Designing a minibinder against the flavin reductase RutF

The target is the NADH-FMN oxidoreductase RutF from Burkholderiales, or possibly one domain of it: MSDRITKPTFDERTFRDVVGTFATGVTVVTTCDAMGAKHGLTANSFSSVSLDPPLILWCQATASKSYAAFRENSRFAINILAHDQMWMSRHFAKPSDDKFRDIDYALGSGGAPLLRGTAASLECVKVAEYPCGDHVVHIGRVTQALRSGRASLAFCAGHYLSVPSCHGDLPARDTDNTLPASLIPVTAA

The starting binder has 65 residues: SGKLRLIMDPAEFRRMLERAMASVRAQLAALPPGDEAGRAKLESQLATLQMLMSMLRGVEEEERS

Here is the predicted structure of the unmutated complex.
């Protein structure tokens, strides 16, 4: 009898639906290839790994058309979308021959596009990658970190949400890691 | 083998991982009692770093063979 991986008791739709209840920010991950073409894709699989040294990860499907560009160029950027950038999230999630044609951006010091109007940006140098199921995990060291002060776009259970500004009477930071009760779902606007 | 692919020198990557793990362990030790969300986040970060260290050891062993 050959060993077999035990099939899960849930299907892929159920798995996606369950994982989707975990609210995330929304990013567009960007790079430039050797021919000068820009590449970008929407991702919510971004996570911090370490503060010192400053490390992050993000996950990309191995079938992604832009995988070769992100493998070829170690320089990339994480563009953390602002509350009013749902349109940009949708734009970079769709296949296209030129995603940057009508997009306002600047090139970062490492050559990766930095999208305008975002809540924050991280410029990164990839230090490692590893395959993980049907995805590759990219590990990057952060070389520049900028924040605009704009409220972030969130995504939960298939819906975009606006993250309220954290002003006013906040709980004591030493004892409270809970999300503010004032989270407000982003309606179709 | 389709495992960890390093973009930087393996010795430098090892030092980077060791520094990161030490930092996370220090943050765990300083965490207030009852901060379950903070503990879970730091434990997840540590688990990721430990996995990367294990994969690095595999790369180092293959290079010696």
């Amino acid at each position: 009898m050959s060993d077999r991986i035990t099939k899960p008791t849930f299907d892929e739709r159920t798995f996606r639906d369950v994982v989707g209840t975990f609210a995330t920010g929304v990013t567009v991950v960007t790079t430039c290839d050797a021919m000068g073409a820009k590449h970008g894709l929407t991702a919510n699989s971004f996570s911090s790994v370490s503060l010192d040294p400053p490390l992050i990860l993000w996950c990309q499907a191995t079938a992604s058309k832009s995988y070769a560009a992100f493998r070829e160029n170690s320089r990339f950027a994480i563009n953390i979308l602002a509350h009013d950038q749902m349109w940009m999230s949708r734009h970079f999630a769709k296949p296209s021959d030129d995603k940057f044609r009508d997009i306002d951006y600047a090139l970062g010091s490492g050559g990766a596009p930095l999208l305008r109007g975002t809540a924050a940006s991280l410029e990164c140098v990839k230090v490692a990658e590893y395959p993980c199921g049907d995805h590759v995990v990219h590990i990057g060291r952060v070389t520049q970190a900028l924040r605009s002060g704009r409220a972030s776009l969130a995504f939960c259970a298939g819906h975009y949400l606006s993250v309220p500004s954290c002003h006013g009477d906040l709980p004591a930071r030493d004892t409270d890691n809970t999300l503010p009760a004032s989270l407000i779902p982003v309606t179709a606007a | 083998s389709g495992k960890l692919r390093l973009i930087m020198d393996p010795a430098e990557f090892r030092r980077m991982l060791e520094r990161a793990m030490a930092s996370v362990r220090a943050q765990l030790a300083a965490l207030p009692p009852g901060d379950e969300a903070g503990r879970a986040k730091l434990e997840s970060q540590l688990a990721t770093l430990q996995m990367l260290m294990s994969m690095l050891r595999g790369v180092e062993e293959e290079e010696r063979s």

The binder's N-terminal loop runs along target strand residues K126 to Y130. Its first helix covers target D52, P53, L55 and V127, while its second meets S48, V49, Y130 and I139. All structures and outcomes here are computed predictions, and none comes from an experiment.

Each variant is compared with the parent, the best design so far. Changed positions belong to the binder, and the residues they contact belong to the target.

1. Q: In the first helix, R19 forms a salt bridge with D52 and touches P53; in the second, L52 rests against Y130 and I139. What follows from R to M at position 19 and L to I at position 52? A: Computed binding goes down, and the parent stays. The variant cannot be placed reliably on the target. Methionine cannot form the salt bridge, a plausible cost, though isoleucine's different branching may also matter.

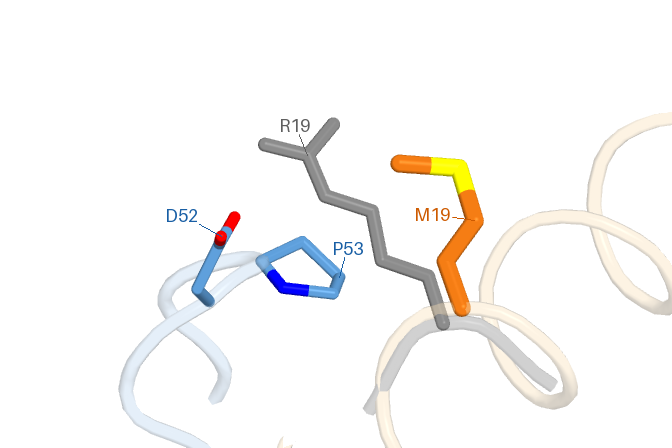
R to M at position 19 beside target D52 and P53, with the old side chain gray, the new one orange and target residues blue. In every panel, a dashed line is a polar contact in that particular model; the text goes by what most predictions agree on, which may be fewer bonds.

2. Q: Loop residue I7 touches K126 and V127, making a backbone hydrogen bond with the latter, and second-helix M55 contacts Y130. How do I to D at position 7 and M to A at position 55 fare? A: Predicted affinity is about the same, so neither is kept. Both new residues retain these contacts, although binder L52 leaves Y130. The backbone bond needs no particular side chain, which may explain the tolerance.

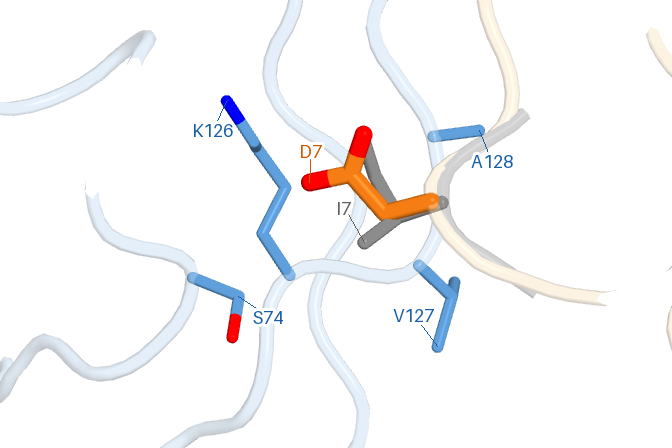
I to D at position 7, with target K126, V127 and A128.

3. Q: Loop residue M8 lies against V127, and second-helix M51 against Y130. What comes of M to E at position 8 and M to R at position 51? A: The pair is expected to reduce affinity and is dropped. No dependable binding arrangement emerges. Placing charge at either hydrophobic contact may be unfavorable.

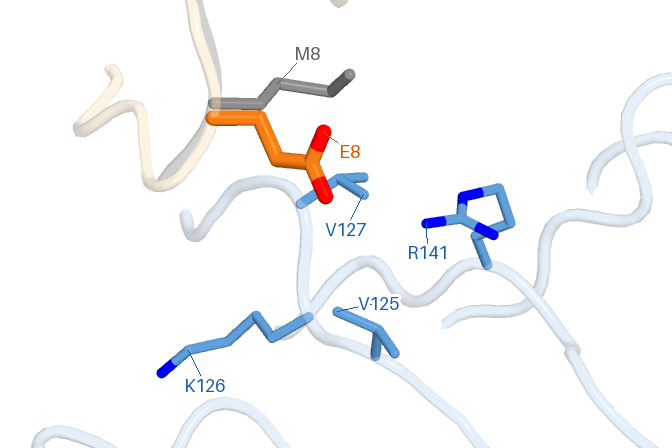
M to E at position 8, near target V125, K126, V127 and R141.

4. Q: With I7 still on K126 and V127, and M51 on Y130, what about I to D at position 7 and M to F at position 51? A: Computed binding holds roughly level, and the parent remains. The contacts persist, suggesting that phenylalanine can stand in for methionine beside Y130.

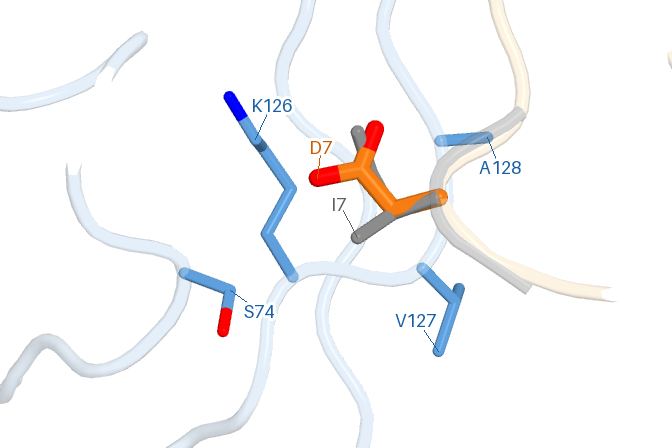
I to D at position 7, alongside target S74 and K126 to A128.

5. Q: In the loop, K3 only grazes E129, Y130 and P131, while I7 meets K126 and V127. What do K to Y at position 3 and I to Y at position 7 do? A: They are expected to enhance affinity, and this variant becomes the parent. Y3 remains peripheral. Y7 keeps the earlier contacts, reaches R71, A128 and E129, and hydrogen bonds to E129 and the R71 backbone. Binder R5 loses its salt bridge to E129 but also escapes the like charge of K126. The ring and hydroxyl of Y7 offer a likely explanation, though neither change is tested alone.

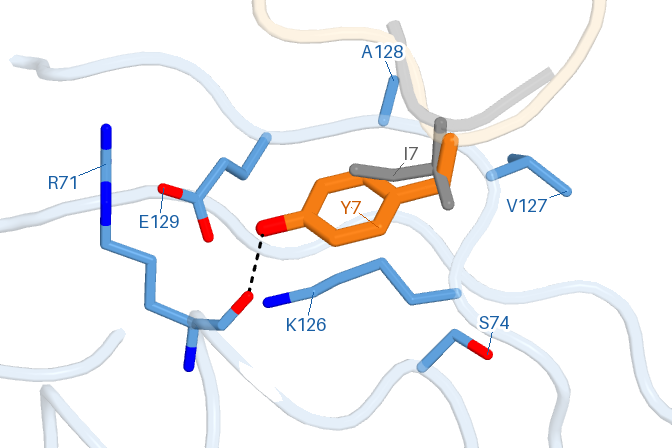
I to Y at position 7, with target R71, S74 and K126 to E129.

6. Q: Y7 now spans R71 and K126 to E129, and L52 contacts Y130 and I139. What is the effect of Y to Q at position 7 and L to Y at position 52? A: Computed binding goes down sharply, so the parent stands. The variant's placement is uncertain. Losing the ring at 7, crowding at 52, or both could be responsible.

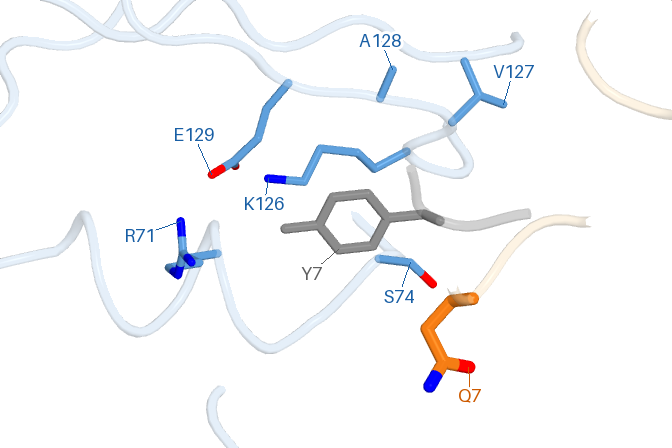
Y to Q at position 7 near target R71 and K126 to E129, with the variant superimposed on the parent's pose.

7. Q: Loop residue L6 brushes V127 and A128, and first-helix A20 sits against P53. How does the binder respond to L to Y at position 6 and A to V at position 20? A: These changes are expected to reduce affinity greatly and are discarded. No trustworthy complex is predicted. Both add bulk, perhaps more than the space allows.

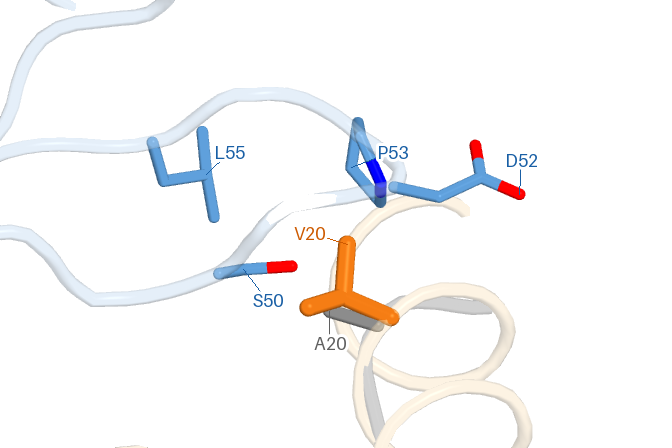
A to V at position 20 near target S50, D52, P53 and L55, with the variant overlaid on the parent's pose.

8. Q: First-helix F13 covers V127 and A128, and M55 touches Y130. What happens with F to M at position 13 and M to G at position 55? A: The parent is retained, as computed binding goes down. M13 reaches only V127, and G55 has no lasting contact. Binder L52 loses Y130, while L4 gains A128. Reduced hydrophobic coverage may be the cause, or glycine may loosen the helix.

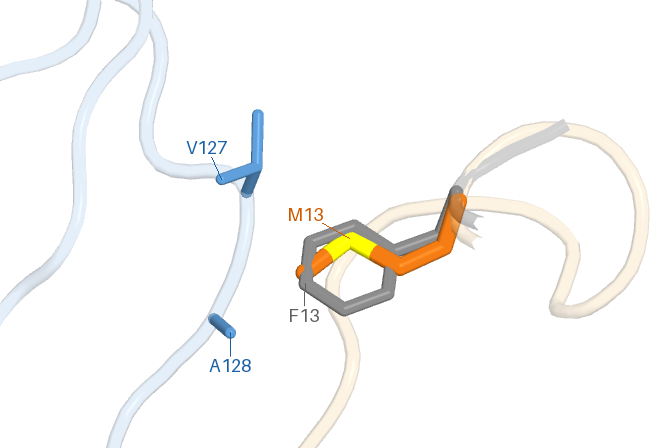
F to M at position 13 beside target V127 and A128, with the parent overlaid on the variant's pose.

9. Q: Y7 hydrogen bonds to R71, V127 and E129, and second-helix T48 touches V49. Where do Y to Q at position 7 and T to W at position 48 lead? A: Computed binding goes down steeply, and neither is adopted. Without a reliable structure, the cause is unclear. The loss of the ring at 7 recurs from variant 6, but tryptophan may also be too large.

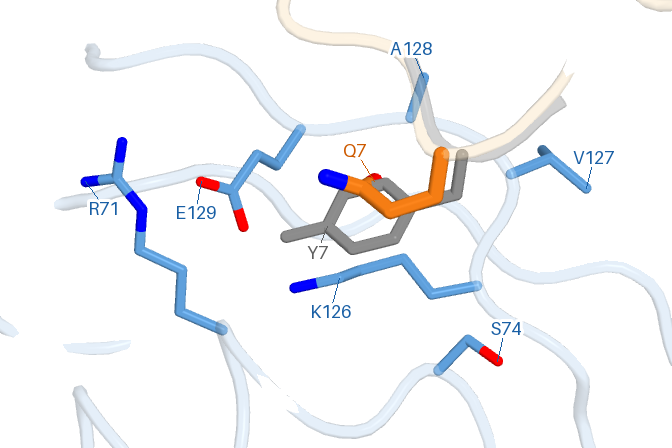
Y to Q at position 7, with target R71, S74 and K126 to E129.

10. Q: Loop residue R5 pairs its backbone with E129 and lies against the similarly charged R71, while A20 meets P53. What results from R to Y at position 5 and A to S at position 20? A: The pair is expected to reduce affinity markedly, leaving the parent in place. The new contacts cannot be assigned with confidence. Any relief of charge repulsion may be outweighed by a poorly fitting tyrosine or a polar serine against proline.

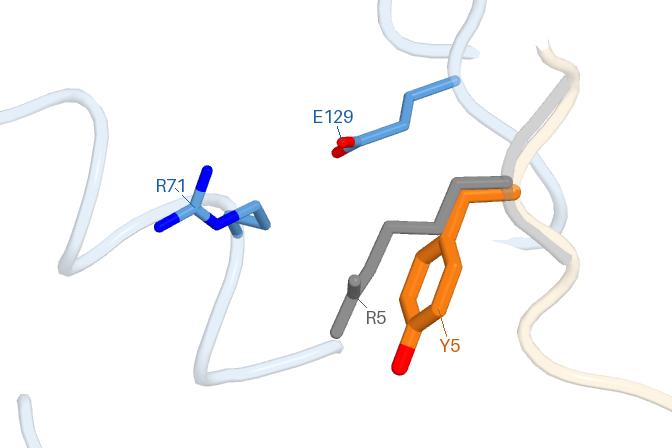
R to Y at position 5, beside target R71 and E129.

11. Q: T48 contacts V49, and M55 contacts Y130. What about T to I at position 48 and M to A at position 55? A: Computed binding goes up, and both changes carry forward. I48 reaches L57 and A55 still touches Y130, though binder L52 loses that ring. Since A55 appeared in a neutral pair in variant 2, the more hydrophobic residue at 48 is a plausible but unproven contributor.

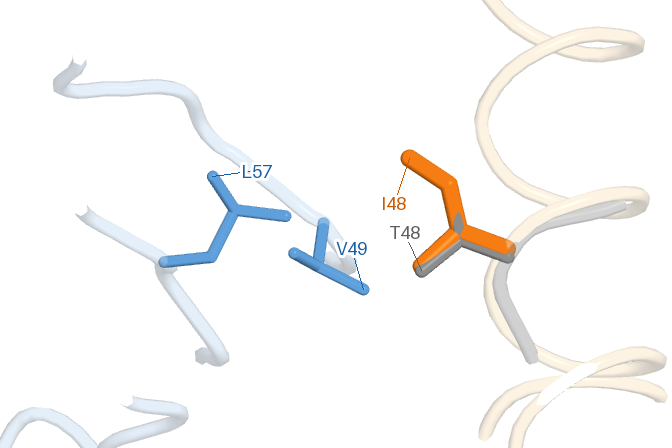
T to I at position 48, with target V49 and L57.

12. Q: First-helix Q27 skims L51, and second-helix Q45 rests on V49. How do Q to H at position 27 and Q to N at position 45 fare? A: Together they are expected to enhance affinity, giving a new parent. H27 settles against L51, and N45 keeps V49 while hydrogen bonding to its backbone. Binder K41 gains hydrogen bonds to S47 and the S48 backbone. The shorter amide may let the helix sit more snugly, although histidine could contribute too.

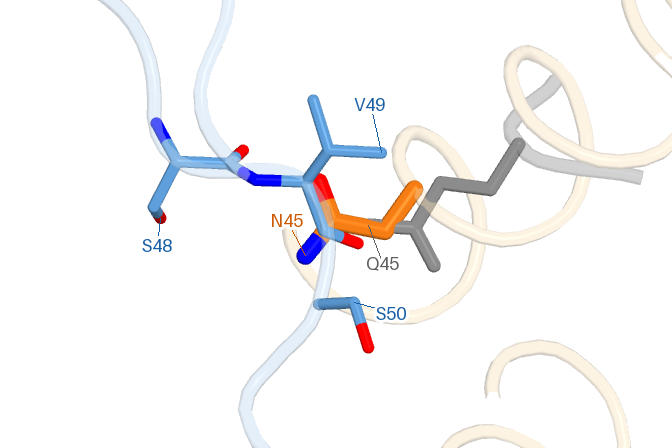
Q to N at position 45, with target S48, V49 and S50.

13. Q: Y3 lightly contacts E129 and P131, while Y7 engages R71 and K126 to E129. What follows from Y to K at position 3 and Y to G at position 7? A: Computed binding goes down, so both tyrosines stay. G7 retains only the backbone bond to V127, and binder R5 regains its salt bridge with E129. That bridge apparently cannot make up for the missing side-chain contacts.

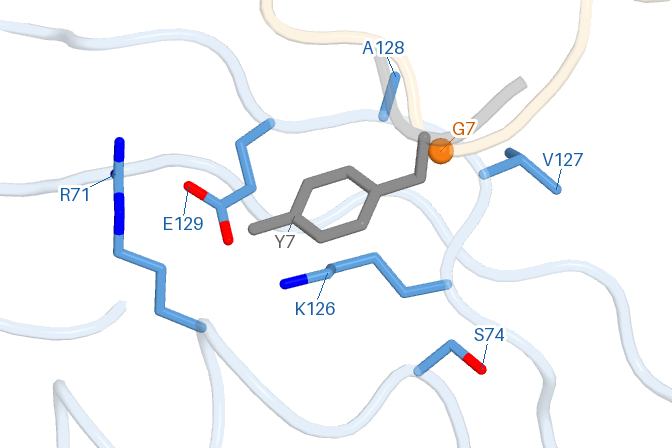
Y to G at position 7, near target R71 and K126 to E129.

14. Q: D35, in the loop between the helices, has no stable target partner, whereas K41 hydrogen bonds to S47 and S48. What do D to Y at position 35 and K to F at position 41 do? A: They are expected to reduce affinity substantially and are not kept. Y35 also lacks a partner, and F41 merely grazes S48. Phenylalanine cannot replace lysine's hydrogen bonds, a likely cost, though an indirect effect from 35 remains possible.

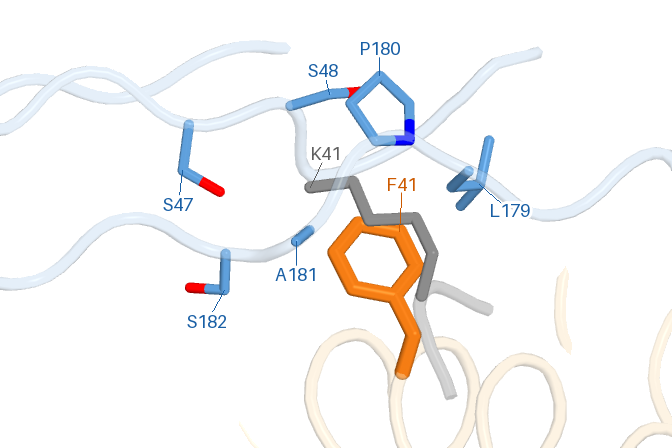
K to F at position 41, with target S47, S48 and L179 to S182.

15. Q: Y3 sits at the edge of E129 and P131, and N45 bonds to the V49 backbone. What comes of Y to K at position 3 and N to Q at position 45? A: The parent stays, because computed binding goes down. Q45 still touches V49 but bonds to S48 instead, and binder K41 loses its hydrogen bonds. This mirrors variant 12 and suggests that asparagine helps position K41, although the change at 3 may share the cost.

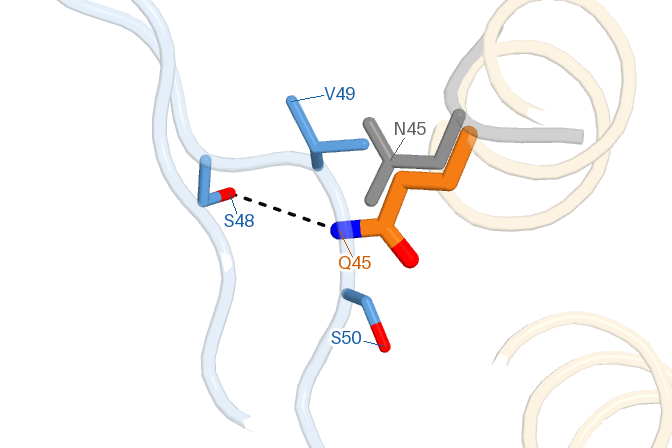
N to Q at position 45, beside target S48, V49 and S50.

16. Q: In the first helix, M16 lies on L55 and V127, and R19 touches P53 and forms a salt bridge with D52. What happens with M to Y at position 16 and R to Y at position 19? A: Computed binding goes down a long way, and the variant is set aside. Y16 trades its hydrophobic partners for contact and a hydrogen bond with R141. Y19 touches P53 and hydrogen bonds to D52, while binder S23 loses D52. The new bonds probably fail to repay the lost packing and charge pairing.

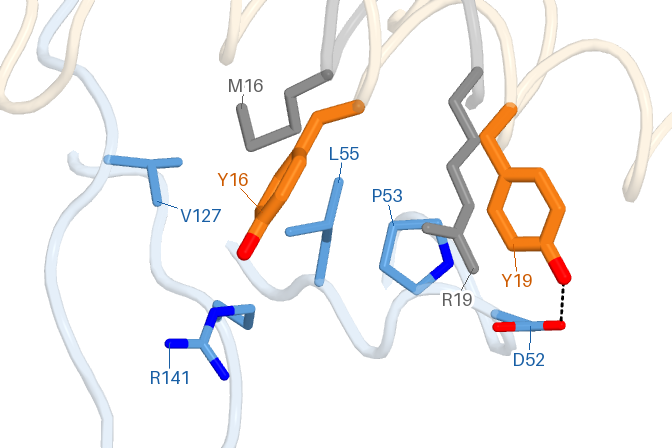
M to Y at position 16 and R to Y at position 19, with target D52, P53, L55, V127 and R141.

The best design overall is variant 12, which differs from the start by Y3, Y7, H27, N45, I48 and A55. Its computed binding is far better than the starting binder's, and its interface is predicted with confidence.

Its sequence is: SGYLRLYMDPAEFRRMLERAMASVRAHLAALPPGDEAGRAKLESNLAILQMLMSALRGVEEEERS

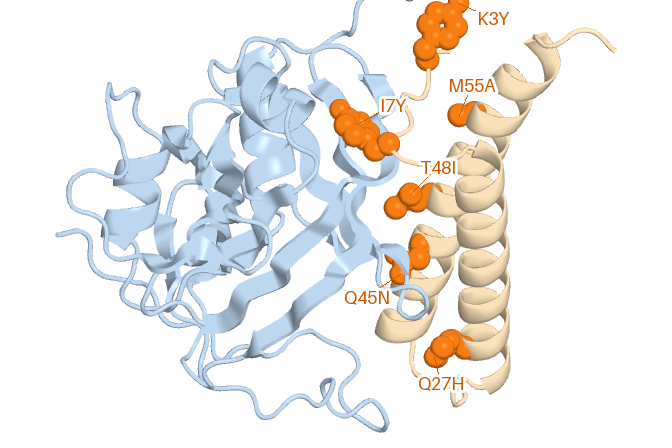
The final complex, with the target pale blue, the binder pale orange and side chains that differ from the start as orange spheres.

Because the changes came in pairs, what this target wants at each position is an inference. The predictions favor a binder loop whose backbone pairs with target E129 and V127 through positions 5 and 7, with tyrosine at 7 reaching R71 and E129. They favor hydrophobic side chains at binder 8, 13 and 16 around target V127, isoleucine at 48 by V49 and L57, and nonpolar residues at 51 and 52 by Y130 and I139. Alanine suffices at 55. Along target S47 to P53, the favored binder residues are a positively charged R19, a small A20, H27 against L51, and hydrogen-bonding K41 and N45.

The predictions argue against charge at binder 8 and 51 together, and against pairs of changes that remove the ring at 7, the salt bridge at 19 or the hydrogen bonds at 41. They also suggest caution with anything larger than alanine at 20, bulky aromatics at 16, 48 or 52, and glycine at 55.